Shaping a minibinder for a putative restriction endonuclease from Bacillales

The target was a putative restriction endonuclease domain-containing protein from Bacillales, possibly just one domain of it: MKEKKRTEHNIVKETGWTVEDYYQLPEDGNQYEIIHGQLELKPSPSTTHQRLSQRLERRLVDTCENEYIVMYAPVDVILSENETRQPDILMIHRSREHIIEEHAVVGPPDLVIEILSPNSAKRDRTVKRESYAGFGIPEYWIVDPFNLTIEQYVLTAQNHPYELLHIFDAGDTVTSECIPCVSFTVEEVLKI

We begin with this 64-residue minibinder: SRAEIVLEMLEAANRILFALGDLEREYEAAGDEEGVRKVEELYDRLMEMFDALIRMYKEERRRQ

Structure prediction before any mutation:
Amino acid sequence: MKEKKRTEHNIVKETGWTVEDYYQLPEDGNQYEIIHGQLELKPSPSTTHQRLSQRLERRLVDTCENEYIVMYAPVDVILSENETRQPDILMIHRSREHIIEEHAVVGPPDLVIEILSPNSAKRDRTVKRESYAGFGIPEYWIVDPFNLTIEQYVLTAQNHPYELLHIFDAGDTVTSECIPCVSFTVEEVLKI
Amino acid sequence: SRAEIVLEMLEAANRILFALGDLEREYEAAGDEEGVRKVEELYDRLMEMFDALIRMYKEERRRQ
Repeated sequence: MKEKKRTEHNIVKETGWTVEDYYQLPEDGNQYEIIHGQLELKPSPSTTHQRLSQRLERRLVDTCENEYIVMYAPVDVILSENETRQPDILMIHRSREHIIEEHAVVGPPDLVIEILSPNSAKRDRTVKRESYAGFGIPEYWIVDPFNLTIEQYVLTAQNHPYELLHIFDAGDTVTSECIPCVSFTVEEVLKI
Repeated sequence: SRAEIVLEMLEAANRILFALGDLEREYEAAGDEEGVRKVEELYDRLMEMFDALIRMYKEERRRQ
């Protein structure tokens, strides 16, 4: 008999979750992540979040589809036996397409993008950012719809924390440190 | 420039955020609930400062 999980402030208190346990969960219409062995609910996005995600994905595909595969949530990314994520958007160079399996991306993407919501900001700025760096994802973006900015974090060396390279604001063209084909304006995405 | 100084402050705040994450994991591994609570309080204060610095950065860039 499966023990009922206690949900408190979008944090599941049970530990020891594995990817194997994750795929045994019943389908209940929710999305989950395993962060350091803890099962955490990923809340349904707002309509604003969905619109921003669609606009951003479109801009990335427009200039990058020949070289990169662009994917968006819901999508499972398996980073280790005890670590799964559902990033809002990710990019993978086509030479690494083999990490895209039927049910999940198995391994680190080249770029991960998280669009902030009130309930996710702490994790996106702390444990998720740290773990993405730890798994060798070269570039991480935080899209902040409240400040109308895109924060660009990059790895400068393996096993180092991200460095904040740029904050893109209104009037800026967003470019990627690692992905030369990325080019769009902040306004094209964040001005709804 | 003032905007460059604010960006340096944001970078420093990010390094503190990373360190807070490490410290929280240490307290969790030790079962130190008070330590975890202290880290969570510091995180909240730091995020208030981070958001203020973002707003200052935007202002200083607009003045250029």

Two binder helices lay across the site. On the target, that meant a helical stretch from Ala121 to Glu130, strands carrying Glu151, Tyr153 and Glu163 through Ile167, and loops bearing Asn147, Asp169 and Asp172. All structures and binding effects here were computed, not measured, and could be mistaken.

The first variant was L7F, in the binder's first helix, where Leu7 rested against the target's Ile167. The substitution was predicted to improve binding. Phe7 reached the target's Leu164 and His166 as well as Ile167, so the larger ring probably covered the strand more fully. Although the binder's Asn14 lost a hydrogen bond to the target's Tyr153, this became the working design.

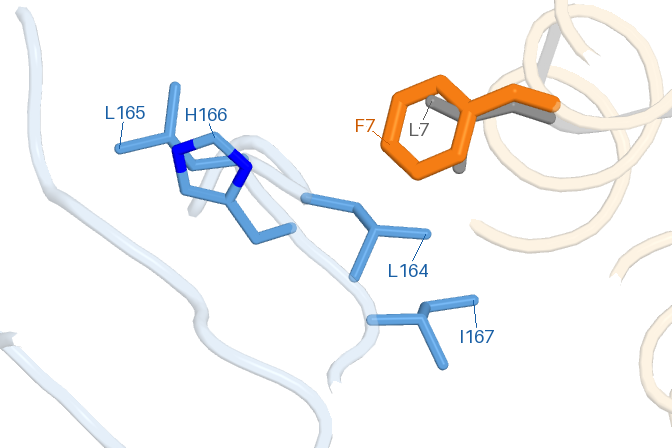
L7F beside the target's Leu164 through Ile167, with the old side chain gray, the new one orange and target residues blue. Only one of the repeated predictions is pictured each time, with dashes for its possible hydrogen bonds; the text follows the consensus of the predictions, so the two can differ.

F7E+I54D changed that ring along with Ile54, which touched the target's Asn147 from the second helix. The pair was predicted to be a major setback. No reliable binding arrangement emerged. Putting acids in place of greasy contacts is plausibly costly, but the blame could not be divided.

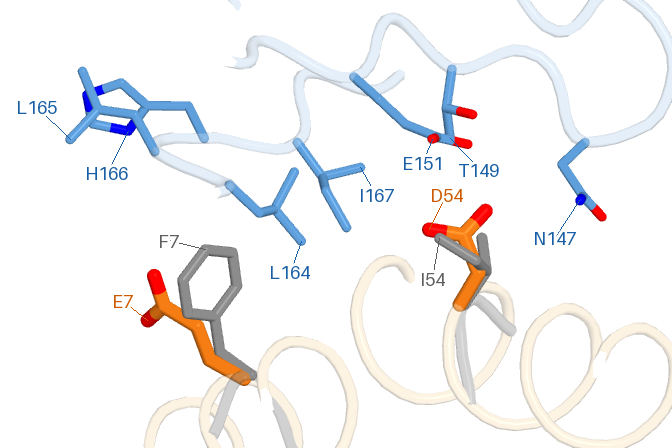
F7E+I54D laid onto the earlier design's pose, near the target's Asn147 and Leu164 through Ile167.

I54A+R61H altered the same contact with Asn147, plus Arg61, which formed salt bridges with the target's Asp169 and Asp172. All told, this variant was expected to bind far more weakly. The binder could not be placed with confidence. Alanine offers less packing and histidine is mostly uncharged, so either could have mattered.

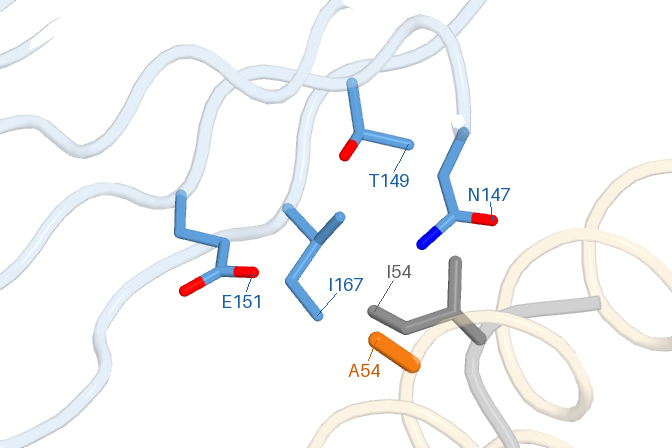
I54A near the target's Asn147, Thr149, Glu151 and Ile167.

Y43K+Y57F replaced two tyrosines on the second helix: Tyr43 lay against the target's Lys122 and Thr126, and Tyr57 against Ile167. For this variant, the modelled interface bound better. Lys43 touched Lys122, Phe57 stayed on Ile167, and the binder's Asp22 no longer sat close to the target's Glu130. Easing that repulsion may have helped. Both substitutions entered the working design.

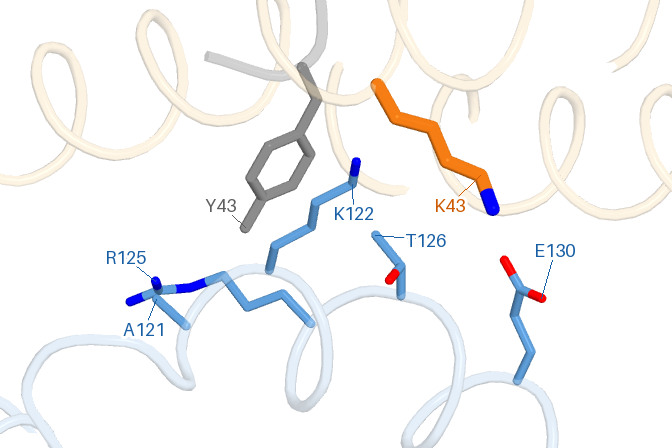
Y43K beside the target's Lys122, Thr126 and Glu130.

F57Y restored the hydroxyl to the ring lying on the target's Ile167. It made no appreciable difference to predicted binding. Tyrosine held the same contact, which suggested that the preceding gain came mainly from Y43K. Phe57 stayed.

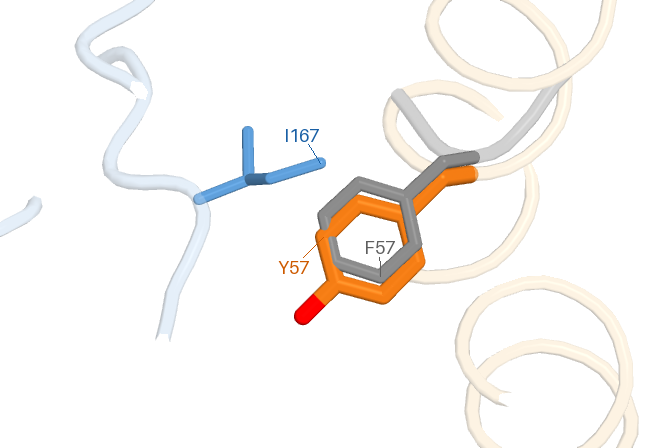
F57Y beside the target's Ile167.

E11V+F50Y changed Glu11, which sat near the target's similarly charged Glu163, and Phe50, which leaned on the target's Arg125. The prediction was a wash. Val11 only grazed the strand, while Tyr50 kept Arg125 and hydrogen-bonded to the target's Tyr153. The binder's Asn14 lost its packing against Tyr153, so gains and losses may have cancelled. Neither substitution was kept.

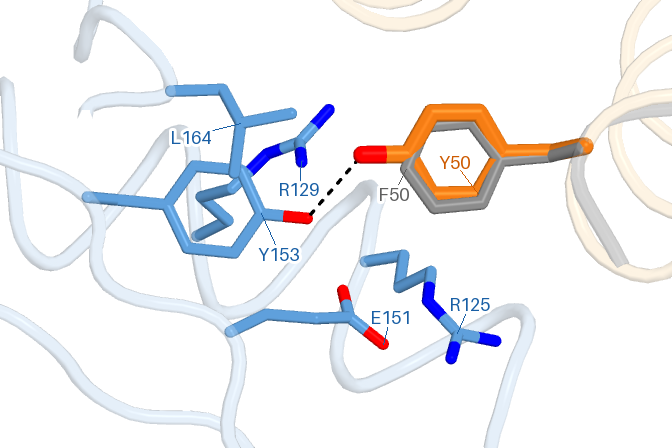
F50Y among the target's Arg125, Arg129, Glu151 and Tyr153.

F50D traded the ring on the target's Arg125 for a small acid. Overall, the variant was expected to bind no differently. Asp50 merely brushed the target's Arg129, but the binder's Leu17 gained packing and Lys43 paired with the target's Glu130. Those adjustments perhaps compensated. The working design kept Phe50.

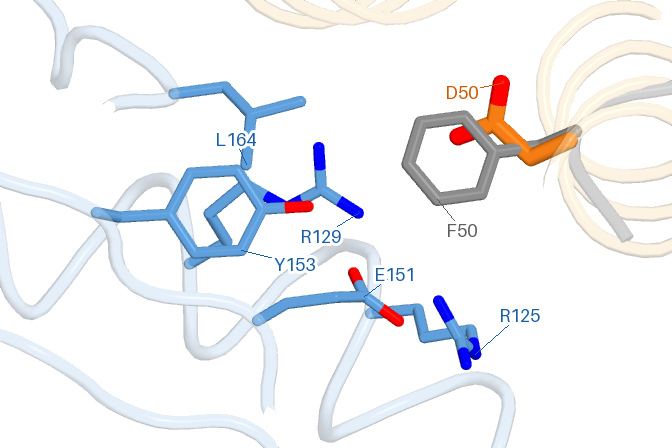
F50D near the target's Arg125 and Arg129.

F50I replaced that same ring on Arg125 with a branched hydrocarbon. The modelled interface bound about as well as before. Ile50 hardly reached Arg125, and the binder's Leu10 and Asn14 lost some contacts while Leu17 met the target's Thr126. The ring seemed dispensable, though the working design stood.

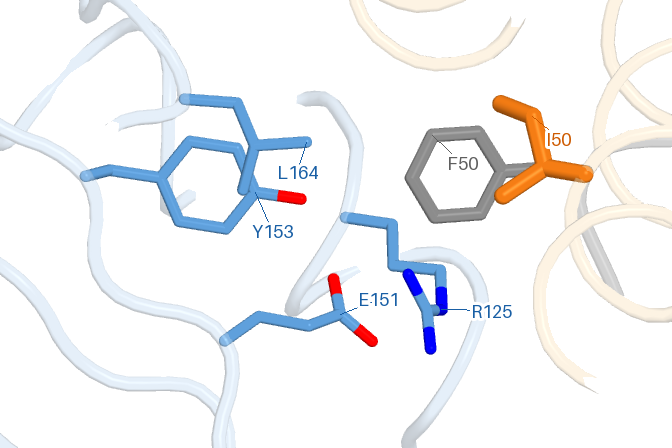
F50I near the target's Arg125, Glu151 and Tyr153.

F7N+F50L removed both the ring on the target's Leu164, His166 and Ile167 and the ring on Arg125. This was predicted to impair binding severely. Asn7 made no lasting contact, Leu50 only skimmed the target's Arg129, and the binder shifted, breaking Asn14's hydrogen bond to Arg129. Given how tolerant position 50 had been, losing Phe7 was the likelier cause, though F7N was not tried alone.

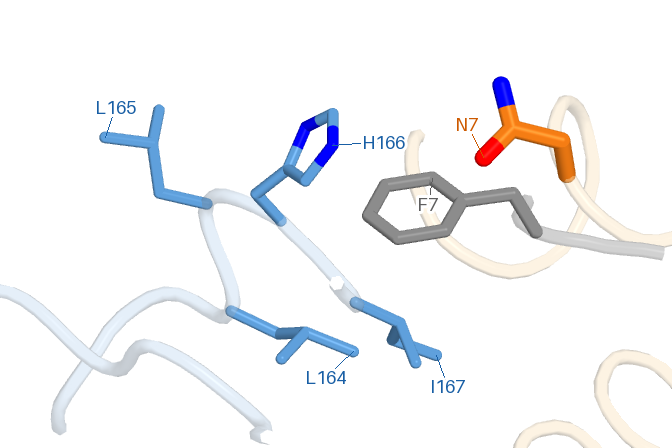
F7N beside the target's Leu164 through Ile167.

F50W enlarged the ring resting on the target's Arg125. In the prediction, it was neither an improvement nor a setback. Trp50 kept Arg125 and both touched and hydrogen-bonded to the target's Glu151. Even with added contacts, this position apparently contributed little, and tryptophan was not adopted.

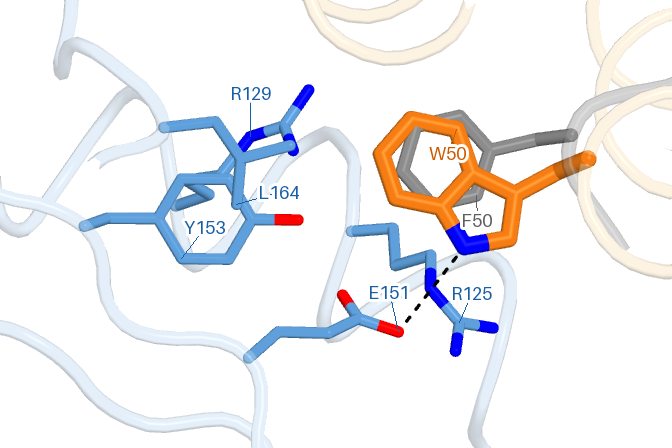
F50W among the target's Arg125, Glu151 and Tyr153.

K58A shortened a second-helix lysine that hydrogen-bonded to the backbone of the target's Asn147 and lay against Thr149 and Asp169. On balance, the variant was computed to bind about as strongly. Ala58 made only glancing contact, while the binder's Leu17 settled against the target's helix. Lysine's polar contacts may have been worth little more than its contacts with water. Lys58 remained.

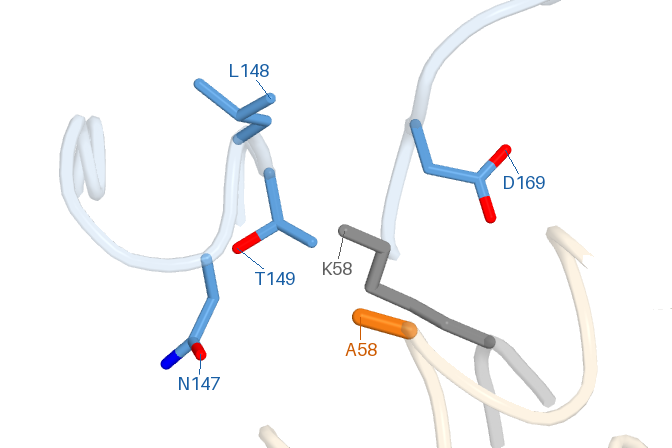
K58A near the target's Asn147, Thr149 and Asp169.

E11Q+F18T changed two first-helix residues: Glu11, near the target's acidic Glu163, and Phe18, which lay on the target's Arg129, Glu130, Pro161 and Tyr162. Here the modelled interface bound better. Gln11 packed against the target's Leu164 and hydrogen-bonded to its backbone. Thr18 hydrogen-bonded to Arg129 and still touched Pro161. The binder's Arg15 also gained a salt bridge with Glu163, and Phe7 reached the target's Leu165.

Removing the charge at position 11 had brought no gain in E11V+F50Y, so the new hydrogen bonds may have mattered, but neither substitution was isolated. Both joined the working design.

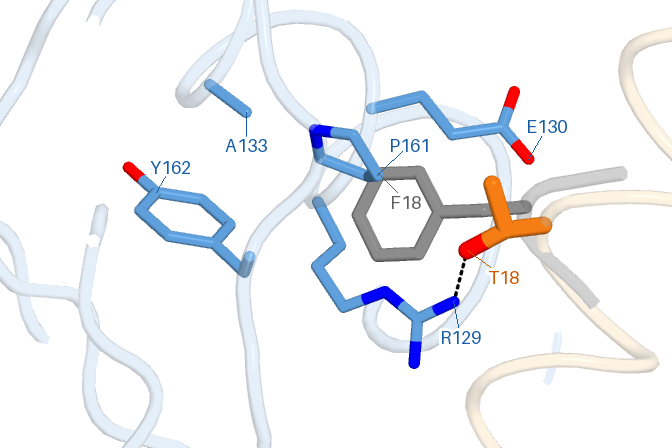
F18T beside the target's Arg129, Glu130, Pro161 and Tyr162.

Q11W+R61D replaced the glutamine bonded to the target's Leu164 and the arginine paired with Asp169 and Asp172. It was predicted to impair binding greatly. Trp11 hydrogen-bonded to the target's Glu163 instead, and Arg15's salt bridge disappeared. Asp61 now faced acids of its own charge. That repulsion was a plausible culprit, but so was the disturbance around position 11. The pair was dropped.

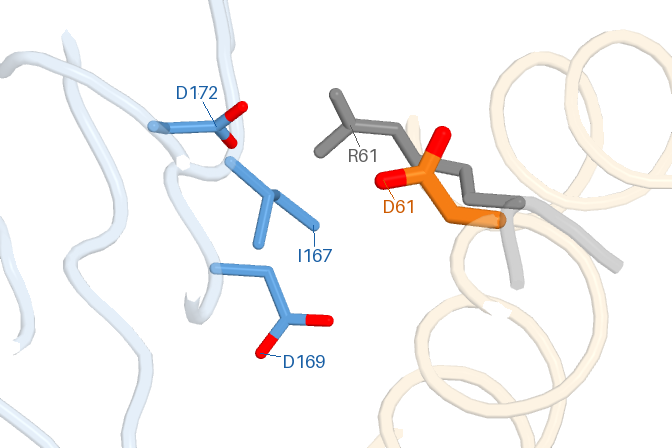
R61D near the target's Ile167, Asp169 and Asp172.

M47E changed a second-helix methionine lying against the target's Lys122 and Arg125. The computed result was a wash. Glu47 kept those contacts, touched the target's Ala121 and formed a salt bridge with Arg125. The cost of stripping water from the charges may have offset that attraction. Met47 stayed.

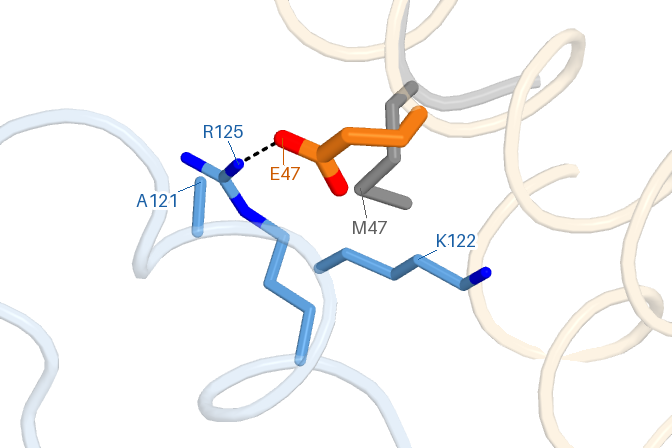
M47E beside the target's Ala121, Lys122 and Arg125.

L17Q altered a first-helix leucine that only brushed the target's helix from Arg125 to Glu130. All told, the variant was expected to bind no differently. Gln17 rested on the target's Thr126, apparently too modest a contact to matter, and was not kept.

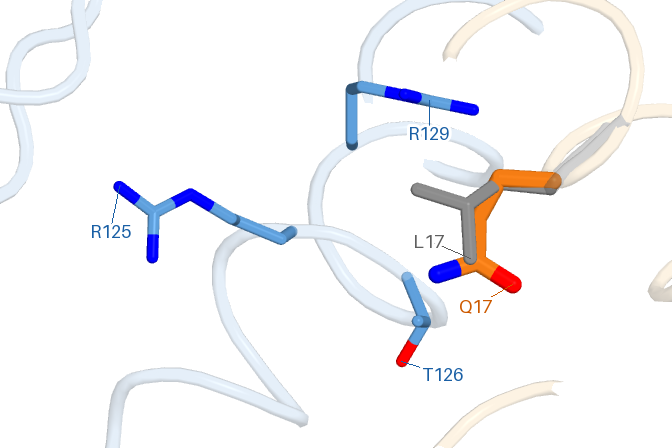
L17Q near the target's Arg125, Thr126 and Arg129.

F57I exchanged the ring on the target's Ile167 for a shorter, branched side chain. The modelled interface bound much as before. Ile57 lost steady contact and the binder's Leu10 also left Ile167, while Arg61 gained a hydrogen bond to that residue's backbone, perhaps making up the difference. The working design was unchanged.

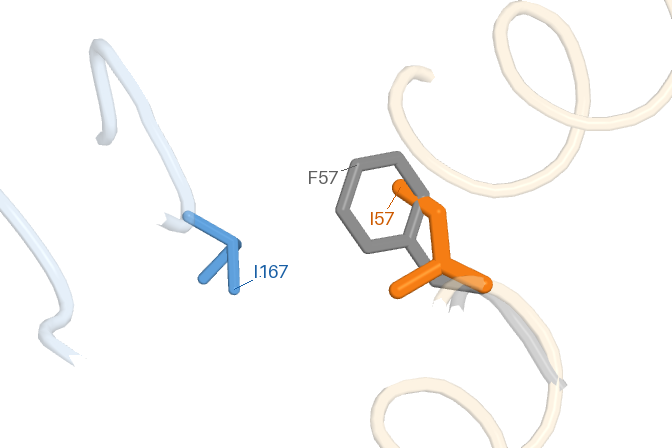
F57I near the target's Ile167.

The best design therefore carried L7F+E11Q+F18T+Y43K+Y57F. It was predicted to bind far better than the start, with a confidently modelled interface: SRAEIVFEMLQAANRILTALGDLEREYEAAGDEEGVRKVEELKDRLMEMFDALIRMFKEERRRQ

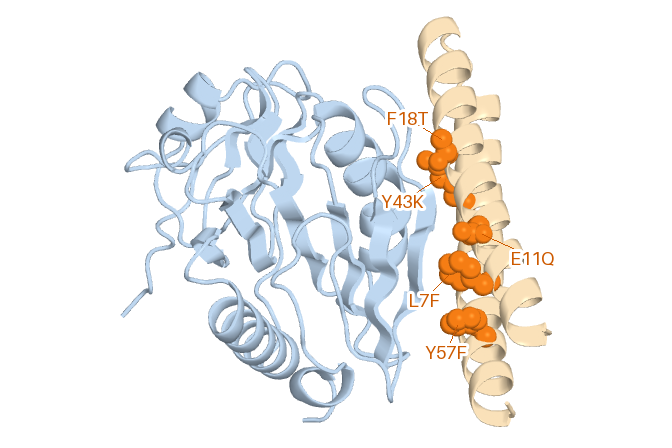
The whole final complex, with the target pale blue, the binder pale orange and side chains that differ from the start as orange spheres.

So what did this target want? Most clearly, the predictions favored a large hydrophobic ring at binder position 7, covering the target's strand from Leu164 to Ile167. Along the same helix, they favored neutral hydrogen-bonding side chains, Gln11 and Thr18 as a pair, with the unvaried Asn14 between them, engaging the target's Leu164 backbone and Arg129.

On the second helix, they favored lysine over tyrosine at position 43. They also supported keeping hydrophobic Ile54 against the target's Asn147 and positive Arg61 facing Asp169 and Asp172, though those two were only changed in combinations. Binder positions 17, 47, 50, 57 and 58 tolerated the substitutions tried, and extra contacts there brought no predicted gain. The choices to avoid, each judged from paired substitutions, were a polar or acidic residue at 7, a small or acidic one at 54, loss of the positive charge at 61, and possibly a bulky ring at 11.